Student: What is the target, and where does the binder sit?

Tutor: The target is the ribonuclease VapC. The site is a mostly helical surface that mixes aromatic and aliphatic side chains with charged ones. All structures and binding effects here are computer predictions rather than measurements.

Student: The target sequence is: MKVFIDTSVLIRHYYGVDKSIRLLNFALNENDAVISPNVIEETFFKLLYIETERLFGKTGKYAVKDRFLKHREKFRSVEKYIVGFIIENVESGIIELLNVNSEILRKSVEIGFNYGLLPNDALIAAACKHYGIKKIATFDDDFRKVDFLEIITLHE

The starting minibinder, 63 residues long, is: KFVIWGFREIKKDKQKFSIDGVEVEVEKTDKEDEYIVTVPKDKKIEVKVEVVNGKLFAVLYKK

Predicted starting complex, target first:
Amino acid sequence: MKVFIDTSVLIRHYYGVDKSIRLLNFALNENDAVISPNVIEETFFKLLYIETERLFGKTGKYAVKDRFLKHREKFRSVEKYIVGFIIENVESGIIELLNVNSEILRKSVEIGFNYGLLPNDALIAAACKHYGIKKIATFDDDFRKVDFLEIITLHE
Amino acid sequence: KFVIWGFREIKKDKQKFSIDGVEVEVEKTDKEDEYIVTVPKDKKIEVKVEVVNGKLFAVLYKK
């Protein structure tokens, strides 16, 4: 069974949140884990954003740009996560990376307006609908209103 | 079956990490950025570990 892995799970997994670790491992070990390209890009940027605040006490896209350009070596754990975990698992076939075409992009705009989802979440929902993926691992409550997706939960 | 811990910050010279009943111990050596990682000696567990920027990344493979 295919389970879409949302950015919120990957961010929390990066930081070692136990619930996210169990959820991601459930998707990887007992299901077929799936992501889309926008999830990888969003994860990369958000990890840089959070690490900029953690390392330097600064926020905002200009602070992220400035701190990353000057201190790239302090962000190598982000590189290891994106490349050494996510991308390598895509290349090995453990994670399926979905293609996004213009049909999915058109559907994402429609879904965003119909369900009240911001563009990144709308694209996720559209990709899931296009490929017949009915289950999503996420901590984002916005997906609760998407009637064709089931949010995966694990009892603690 | 495997368990991926993500990154866990190493806050002490010697620290234990536990997920799903599997314990991994990390100890900082006298050398800069060098760590000893102790894993369970159960042959049902294979551990791949890396420390990056003072954070432990581990993949545990268990049956």
């Amino acid at each position: 069974m295919k389970v879409f892995i949302d950015t919120s799970v990957l961010i929390r997994h990066y930081y070692g949140v136990d619930k996210s670790i169990r959820l991601l491992n459930f998707a990887l070990n007992e299901n077929d884990a799936v992501i889309s390209p926008n999830v990888i890009e969003e994860t990369f940027f958000k990890l840089l954003y959070i690490e900029t605040e953690r390392l330097f006490g600064k926020t905002g896209k200009y602070a992220v740009k400035d701190r990353f350009l000057k201190h790239r070596e302090k962000f190598r754990s982000v590189e290891k996560y994106i490349v050494g975990f996510i991308i390598e698992n895509v290349e090995s076939g453990i994670i399926e990376l979905l293609n996004v075409n213009s049909e999915i992009l058109r559907k994402s705009v429609e879904i965003g307006f119909n369900y009240g989802l911001l563009p990144n979440d709308a694209l996720i929902a559209a990709a899931c609908k296009h490929y017949g993926i009915k289950k999503i691992a996420t901590f984002d409550d916005d997906f609760r209103k998407v009637d064709f997706l089931e949010i995966i939960t694990l009892h603690e | 079956k495997f368990v991926i811990w993500g990154f866990r910050e190493i806050k002490k010279d010697k620290q234990k990490f536990s997920i799903d009943g599997v314990e991994v111990e990390v100890e900082k050596t006298d050398k800069e950025d060098e760590y000893i990682v102790t894993v369970p000696k159960d042959k049902k567990i294979e551990v791949k570990v890396e420390v990056v920027n003072g954070k432990l990344f581990a993949v545990l493979y268990k049956k």

Each step changes the template, the best design so far. What happens with F2Y and F57K?

Tutor: Binder Phe2 lies against target Leu28 and Asn29, and binder Phe57 against target Lys80 and Phe85. The variant ranks lower, with no reliable pose. Either change could be responsible.

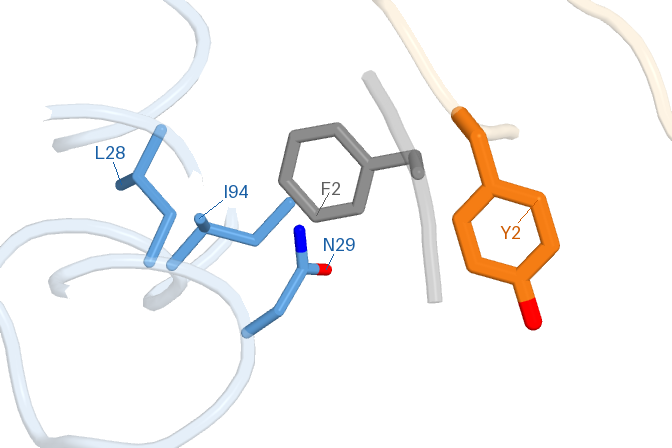
F2Y overlaid on the template's pose, with the old side chain gray, the new one orange, and target Leu28, Asn29 and Ile94 blue. The close-ups each come from a single predicted structure, whose polar contacts are dashed; some don't hold up in repeat predictions, and the text doesn't count them.

Student: What about G6A, in the first strand?

Tutor: Binder Gly6 only grazes target His13 and Tyr14. The calculation disfavors alanine and cannot place the binder confidently, so contacts offer no explanation.

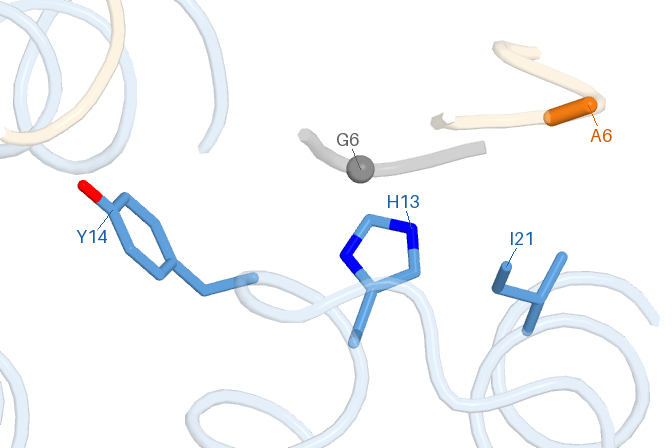
G6A overlaid on the template's pose, near target His13, Tyr14 and Ile21.

Student: And K1Y with F7G?

Tutor: Binder Lys1 hardly reaches target Asn29. Binder Phe7 contacts target Tyr14, Ser77, Lys80 and Tyr81, and makes backbone hydrogen bonds with Tyr14 and Gly16. This pair ranks lower and has no dependable pose. Glycine may cost packing and loosen the strand, though its effect isn't isolated.

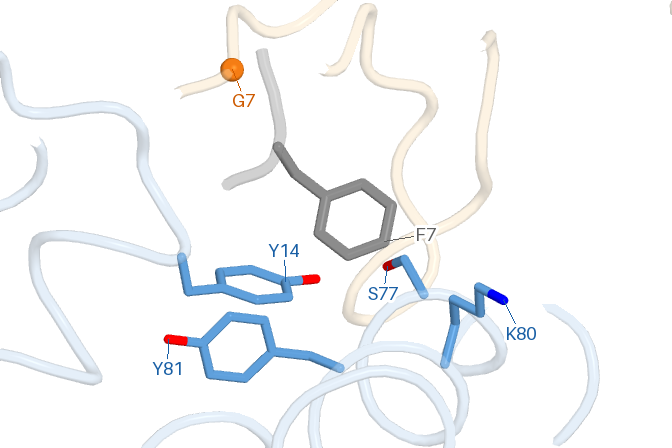
F7G overlaid on the template's pose, with target Tyr14, Ser77, Lys80 and Tyr81.

Student: How do I4Y and N53D fare?

Tutor: Binder Ile4 rests on target His13 and Phe85, while binder Asn53, in a loop, hydrogen-bonds to the target backbone at Glu73, Arg76 and Ser77. The modelled interface deteriorates, leaving the pose uncertain. Tyrosine might be too bulky, or aspartate might miss asparagine's ability to donate hydrogen bonds.

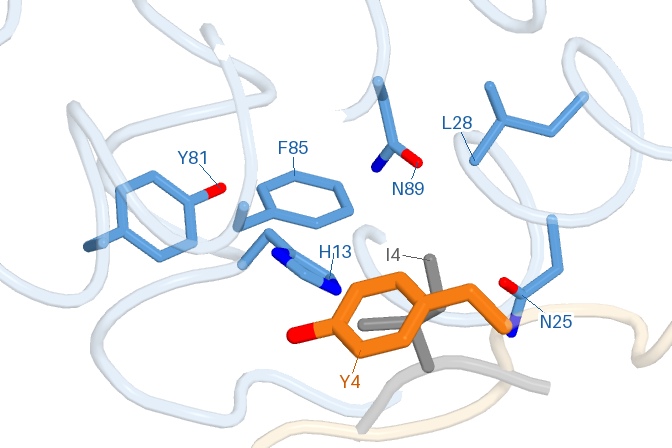
I4Y overlaid on the template's pose, near target His13, Asn25 and Phe85.

Student: What do F2L and R8V do?

Tutor: Binder Phe2 touches target Leu28 and Asn29. Binder Arg8 forms a salt bridge with target Asp18 and a hydrogen bond to the backbone of Gly16. The pair is disfavored, without a convincing pose. Valine's side chain can make neither polar contact, which may contribute.

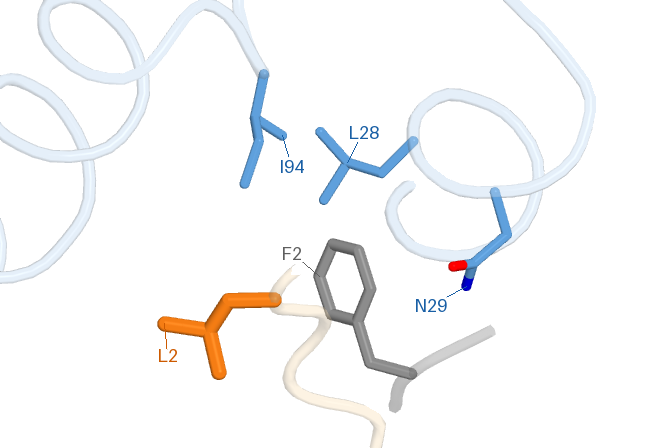
F2L overlaid on the template's pose, beside target Leu28, Asn29 and Ile94.

Student: And F2N alone?

Tutor: This replaces the same ring next to target Leu28. It ranks lower, and its placement is unclear. A small polar group probably suits that leucine less well.

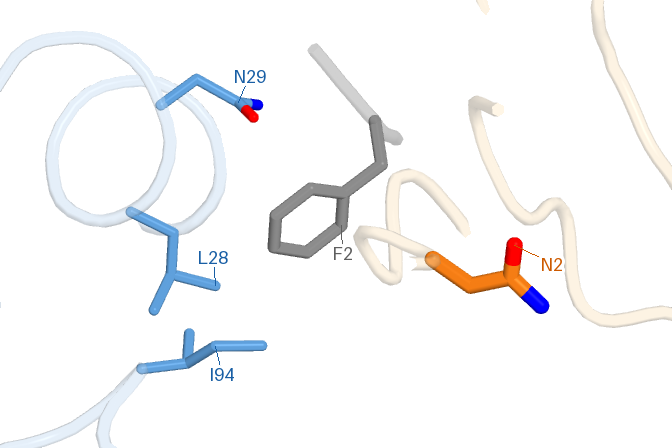
F2N overlaid on the template's pose, beside target Leu28, Asn29 and Ile94.

Student: What about E50Y, in the fifth strand?

Tutor: Binder Glu50 lies along target Lys80 and forms a salt bridge with it. The modelled interaction gets weaker, and no trustworthy pose emerges. Losing the charge pair is a likely cause.

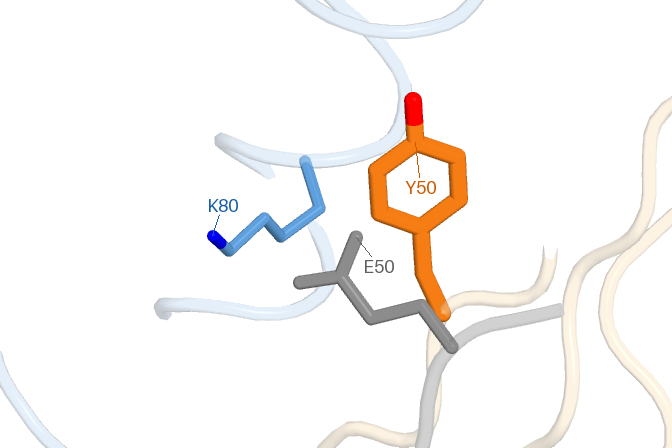
E50Y with target Lys80.

Student: How does F7M do?

Tutor: Binder Phe7 sits among target Tyr14, Ser77, Lys80 and Tyr81. Methionine is disfavored, with no settled pose. Its flexible chain may fit this spot less well than a rigid group.

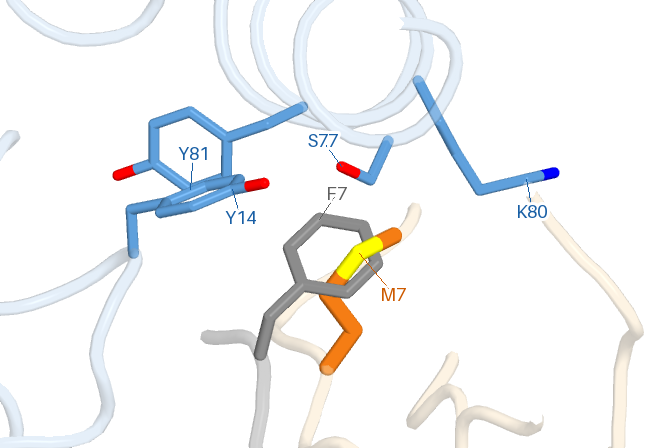
F7M with target Tyr14, Ser77, Lys80 and Tyr81.

Student: And F7V with R8K?

Tutor: Binder Phe7 occupies that same patch, and binder Arg8 engages target Gly16 and Asp18. The variant ranks higher and becomes the template. Binder Val7 keeps contact with both target tyrosines, and Lys8 preserves the hydrogen bond and salt bridge.

Elsewhere, binder Lys55 trades its salt bridge with target Glu51 for contact with Ser77, and binder Phe57 leaves target Phe85 while gaining Ser77 and Tyr81. Valine's preference for strands may help, but neither change can be credited alone.

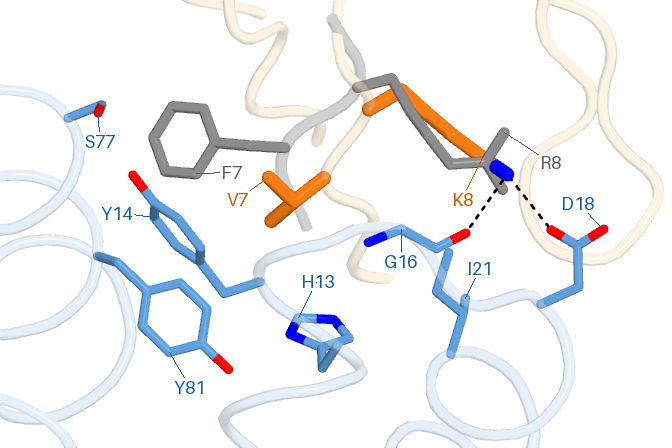
F7V and R8K with target Tyr14, Gly16, Asp18 and Tyr81.

Student: What does K55M do in the sixth strand?

Tutor: Binder Lys55 now leans on target Tyr14 and Ser77. The modelled interface improves, and the change carries forward. Methionine keeps both neighbors, and binder Phe57 gains contact with target Tyr14. An uncharged chain plausibly costs less to bury beside that ring.

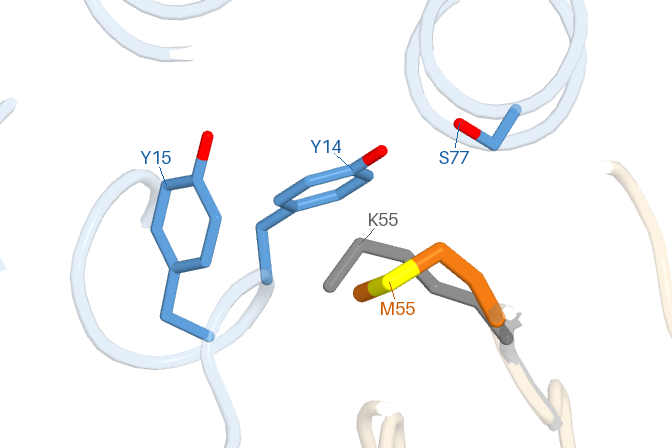
K55M with target Tyr14, Tyr15 and Ser77.

Student: How about K8S and V52I?

Tutor: Binder Lys8 bonds to target Gly16 and Asp18, and binder Val52 nestles against target Arg76, Ser77 and Lys80. This step ranks far lower. Isoleucine keeps the same partners, but serine only brushes target Tyr14 and Gly16, and binder Asn53 loses its bond to target Glu73. The missing salt bridge is a likely factor, though isoleucine's extra bulk could also matter.

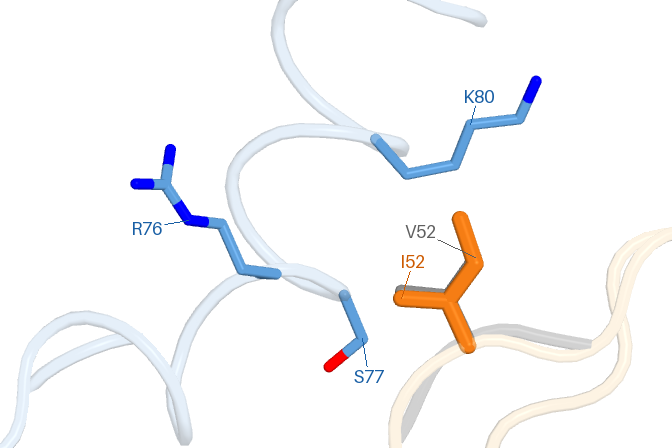
V52I with target Arg76, Ser77 and Lys80.

Student: And G6A together with M55F?

Tutor: Binder Gly6 scarcely meets target His13, while binder Met55 touches target Tyr14 and Ser77. The calculation favors the pair, which enters the template. Binder Ala6 reaches target Ile21, and binder Phe55 spreads across target Tyr14, Tyr15, Glu51, Arg54 and Ser77. The ring probably fills this patch more fully. G6A alone is disfavored in the starting design, but its share in this setting is unknown.

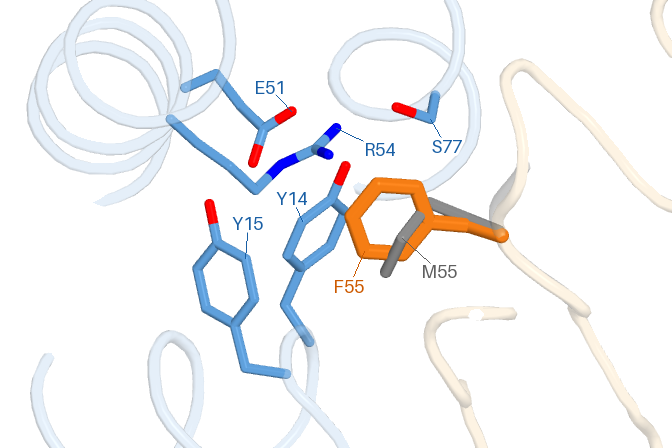
M55F with target Tyr14, Tyr15, Glu51, Arg54 and Ser77.

Student: What comes of K8A and F55L?

Tutor: Binder Lys8 pairs with target Asp18, and binder Phe55 covers the patch just described. The modelled interface deteriorates sharply, with no credible pose. Alanine cannot form the salt bridge and leucine offers less surface, so both may contribute.

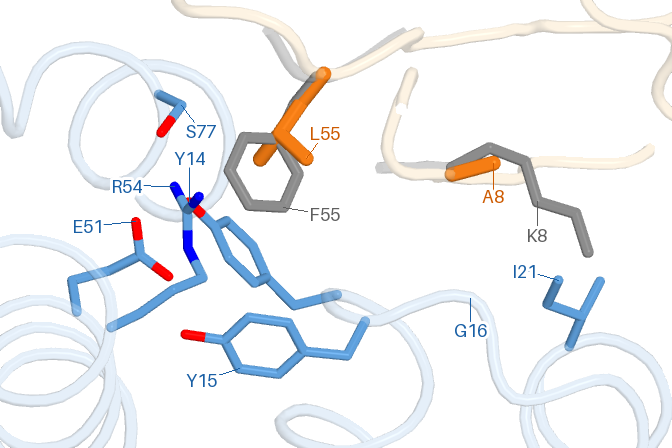
F55L and K8A with target Tyr14, Tyr15, Gly16 and Arg54.

Student: What about F57R?

Tutor: Binder Phe57 presses against target Ser77, Lys80 and Tyr81. Arginine is strongly disfavored, and the binder cannot be placed reliably. The change probably sacrifices aromatic packing while bringing a positive charge near target Lys80.

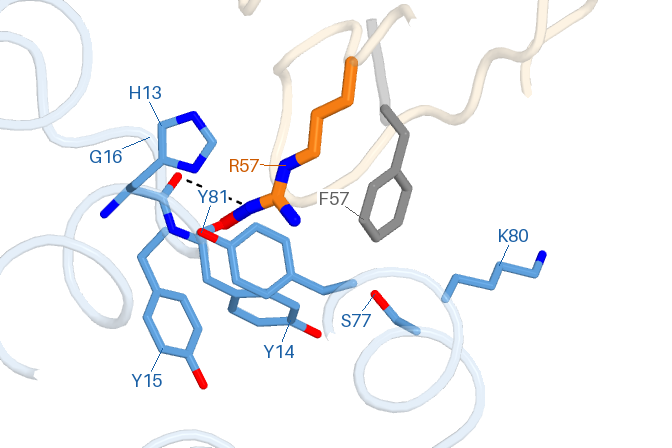
F57R with target Tyr14, Ser77, Lys80 and Tyr81.

Student: And F55M with F57M?

Tutor: Between them, these binder rings cover target Tyr14, Tyr15, Tyr81 and their neighbors. The modelled interaction gets much weaker. Binder Met55 retains only target Tyr14 and Ser77, and binder Met57 loses target Tyr81. Hydrophobic character alone seems insufficient to replace both rings.

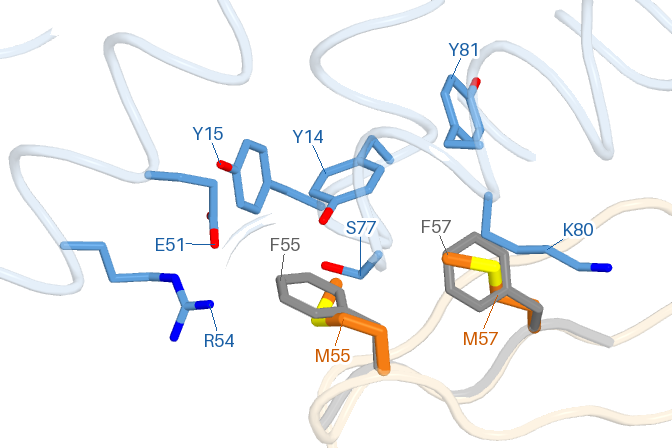
F55M and F57M with target Tyr14, Tyr15, Ser77, Lys80 and Tyr81.

Student: How do N53Q and F57M compare with the template?

Tutor: Binder Asn53 bonds to the target backbone at Glu73, Arg76 and Ser77, and binder Phe57 meets target Ser77, Lys80 and Tyr81. The variant ranks far lower. Glutamine keeps those bonds and adds contact with target Lys74 and Arg76, while methionine again misses target Tyr81. That suggests the lost ring matters, although this step doesn't isolate it.

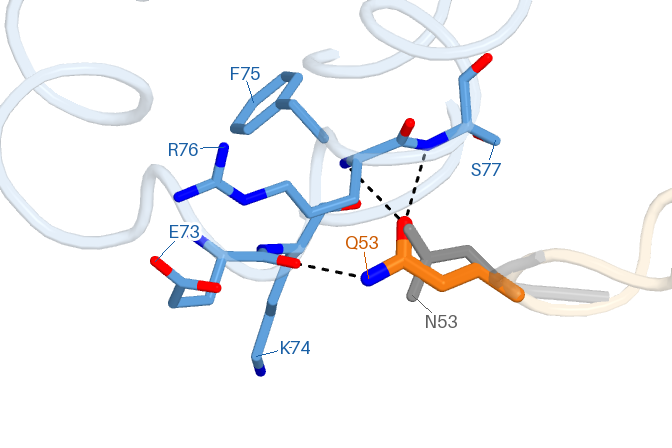
N53Q with target Glu73, Lys74, Arg76 and Ser77.

Student: What happens with F55V?

Tutor: Binder Phe55 spans target Tyr14, Tyr15, Glu51, Arg54 and Ser77. Valine ranks lower. It touches only target Ser77, and binder Asn53 loses its bonds to target Arg76 and Ser77. Valine appears too short to reach the tyrosines.

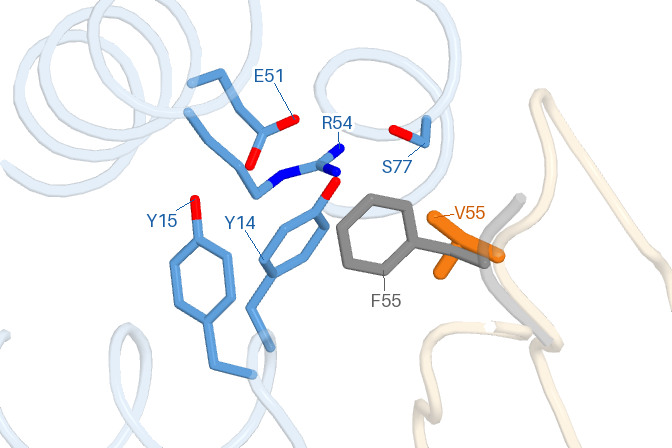
F55V with target Tyr14, Tyr15, Glu51, Arg54 and Ser77.

Student: Which design is best overall?

Tutor: The template carrying G6A, F7V, R8K and K55F ranks far higher than the start, with a confidently predicted interface. Its sequence is: KFVIWAVKEIKKDKQKFSIDGVEVEVEKTDKEDEYIVTVPKDKKIEVKVEVVNGFLFAVLYKK

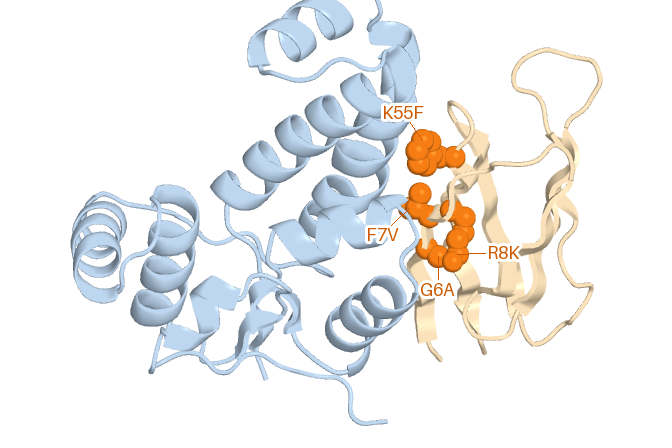
The final complex, with the target pale blue, the binder pale orange, and side chains that differ from the start as orange spheres.

Student: So what does this target want from a binder?

Tutor: The predictions favor aromatic rings at binder positions 55 and 57, the first against target Tyr14 and Tyr15, the second against target Tyr81. Around them, they favor complementary charges: binder Lys8 with target Asp18, binder Glu9 with target Arg54, and binder Glu50 with target Lys80. Binder Asn53 supplies hydrogen bonds to the target backbone, with binder Val52 packed alongside.

In the first strand, compact Ala6 and Val7 meet target Ile21 and the tyrosine patch, respectively, though both are favored only in combinations. Binder Trp5, never varied, covers target Leu28, Phe85 and Asn89 in the final model, where binder Phe2 is no longer among the contacts.

The calculations argue against shrinking the rings at 55 and 57, putting a positive charge at 57, removing the charges at 8 and 50, or placing flexible methionine or glycine at 7. Some of that advice rests on paired changes and is less certain.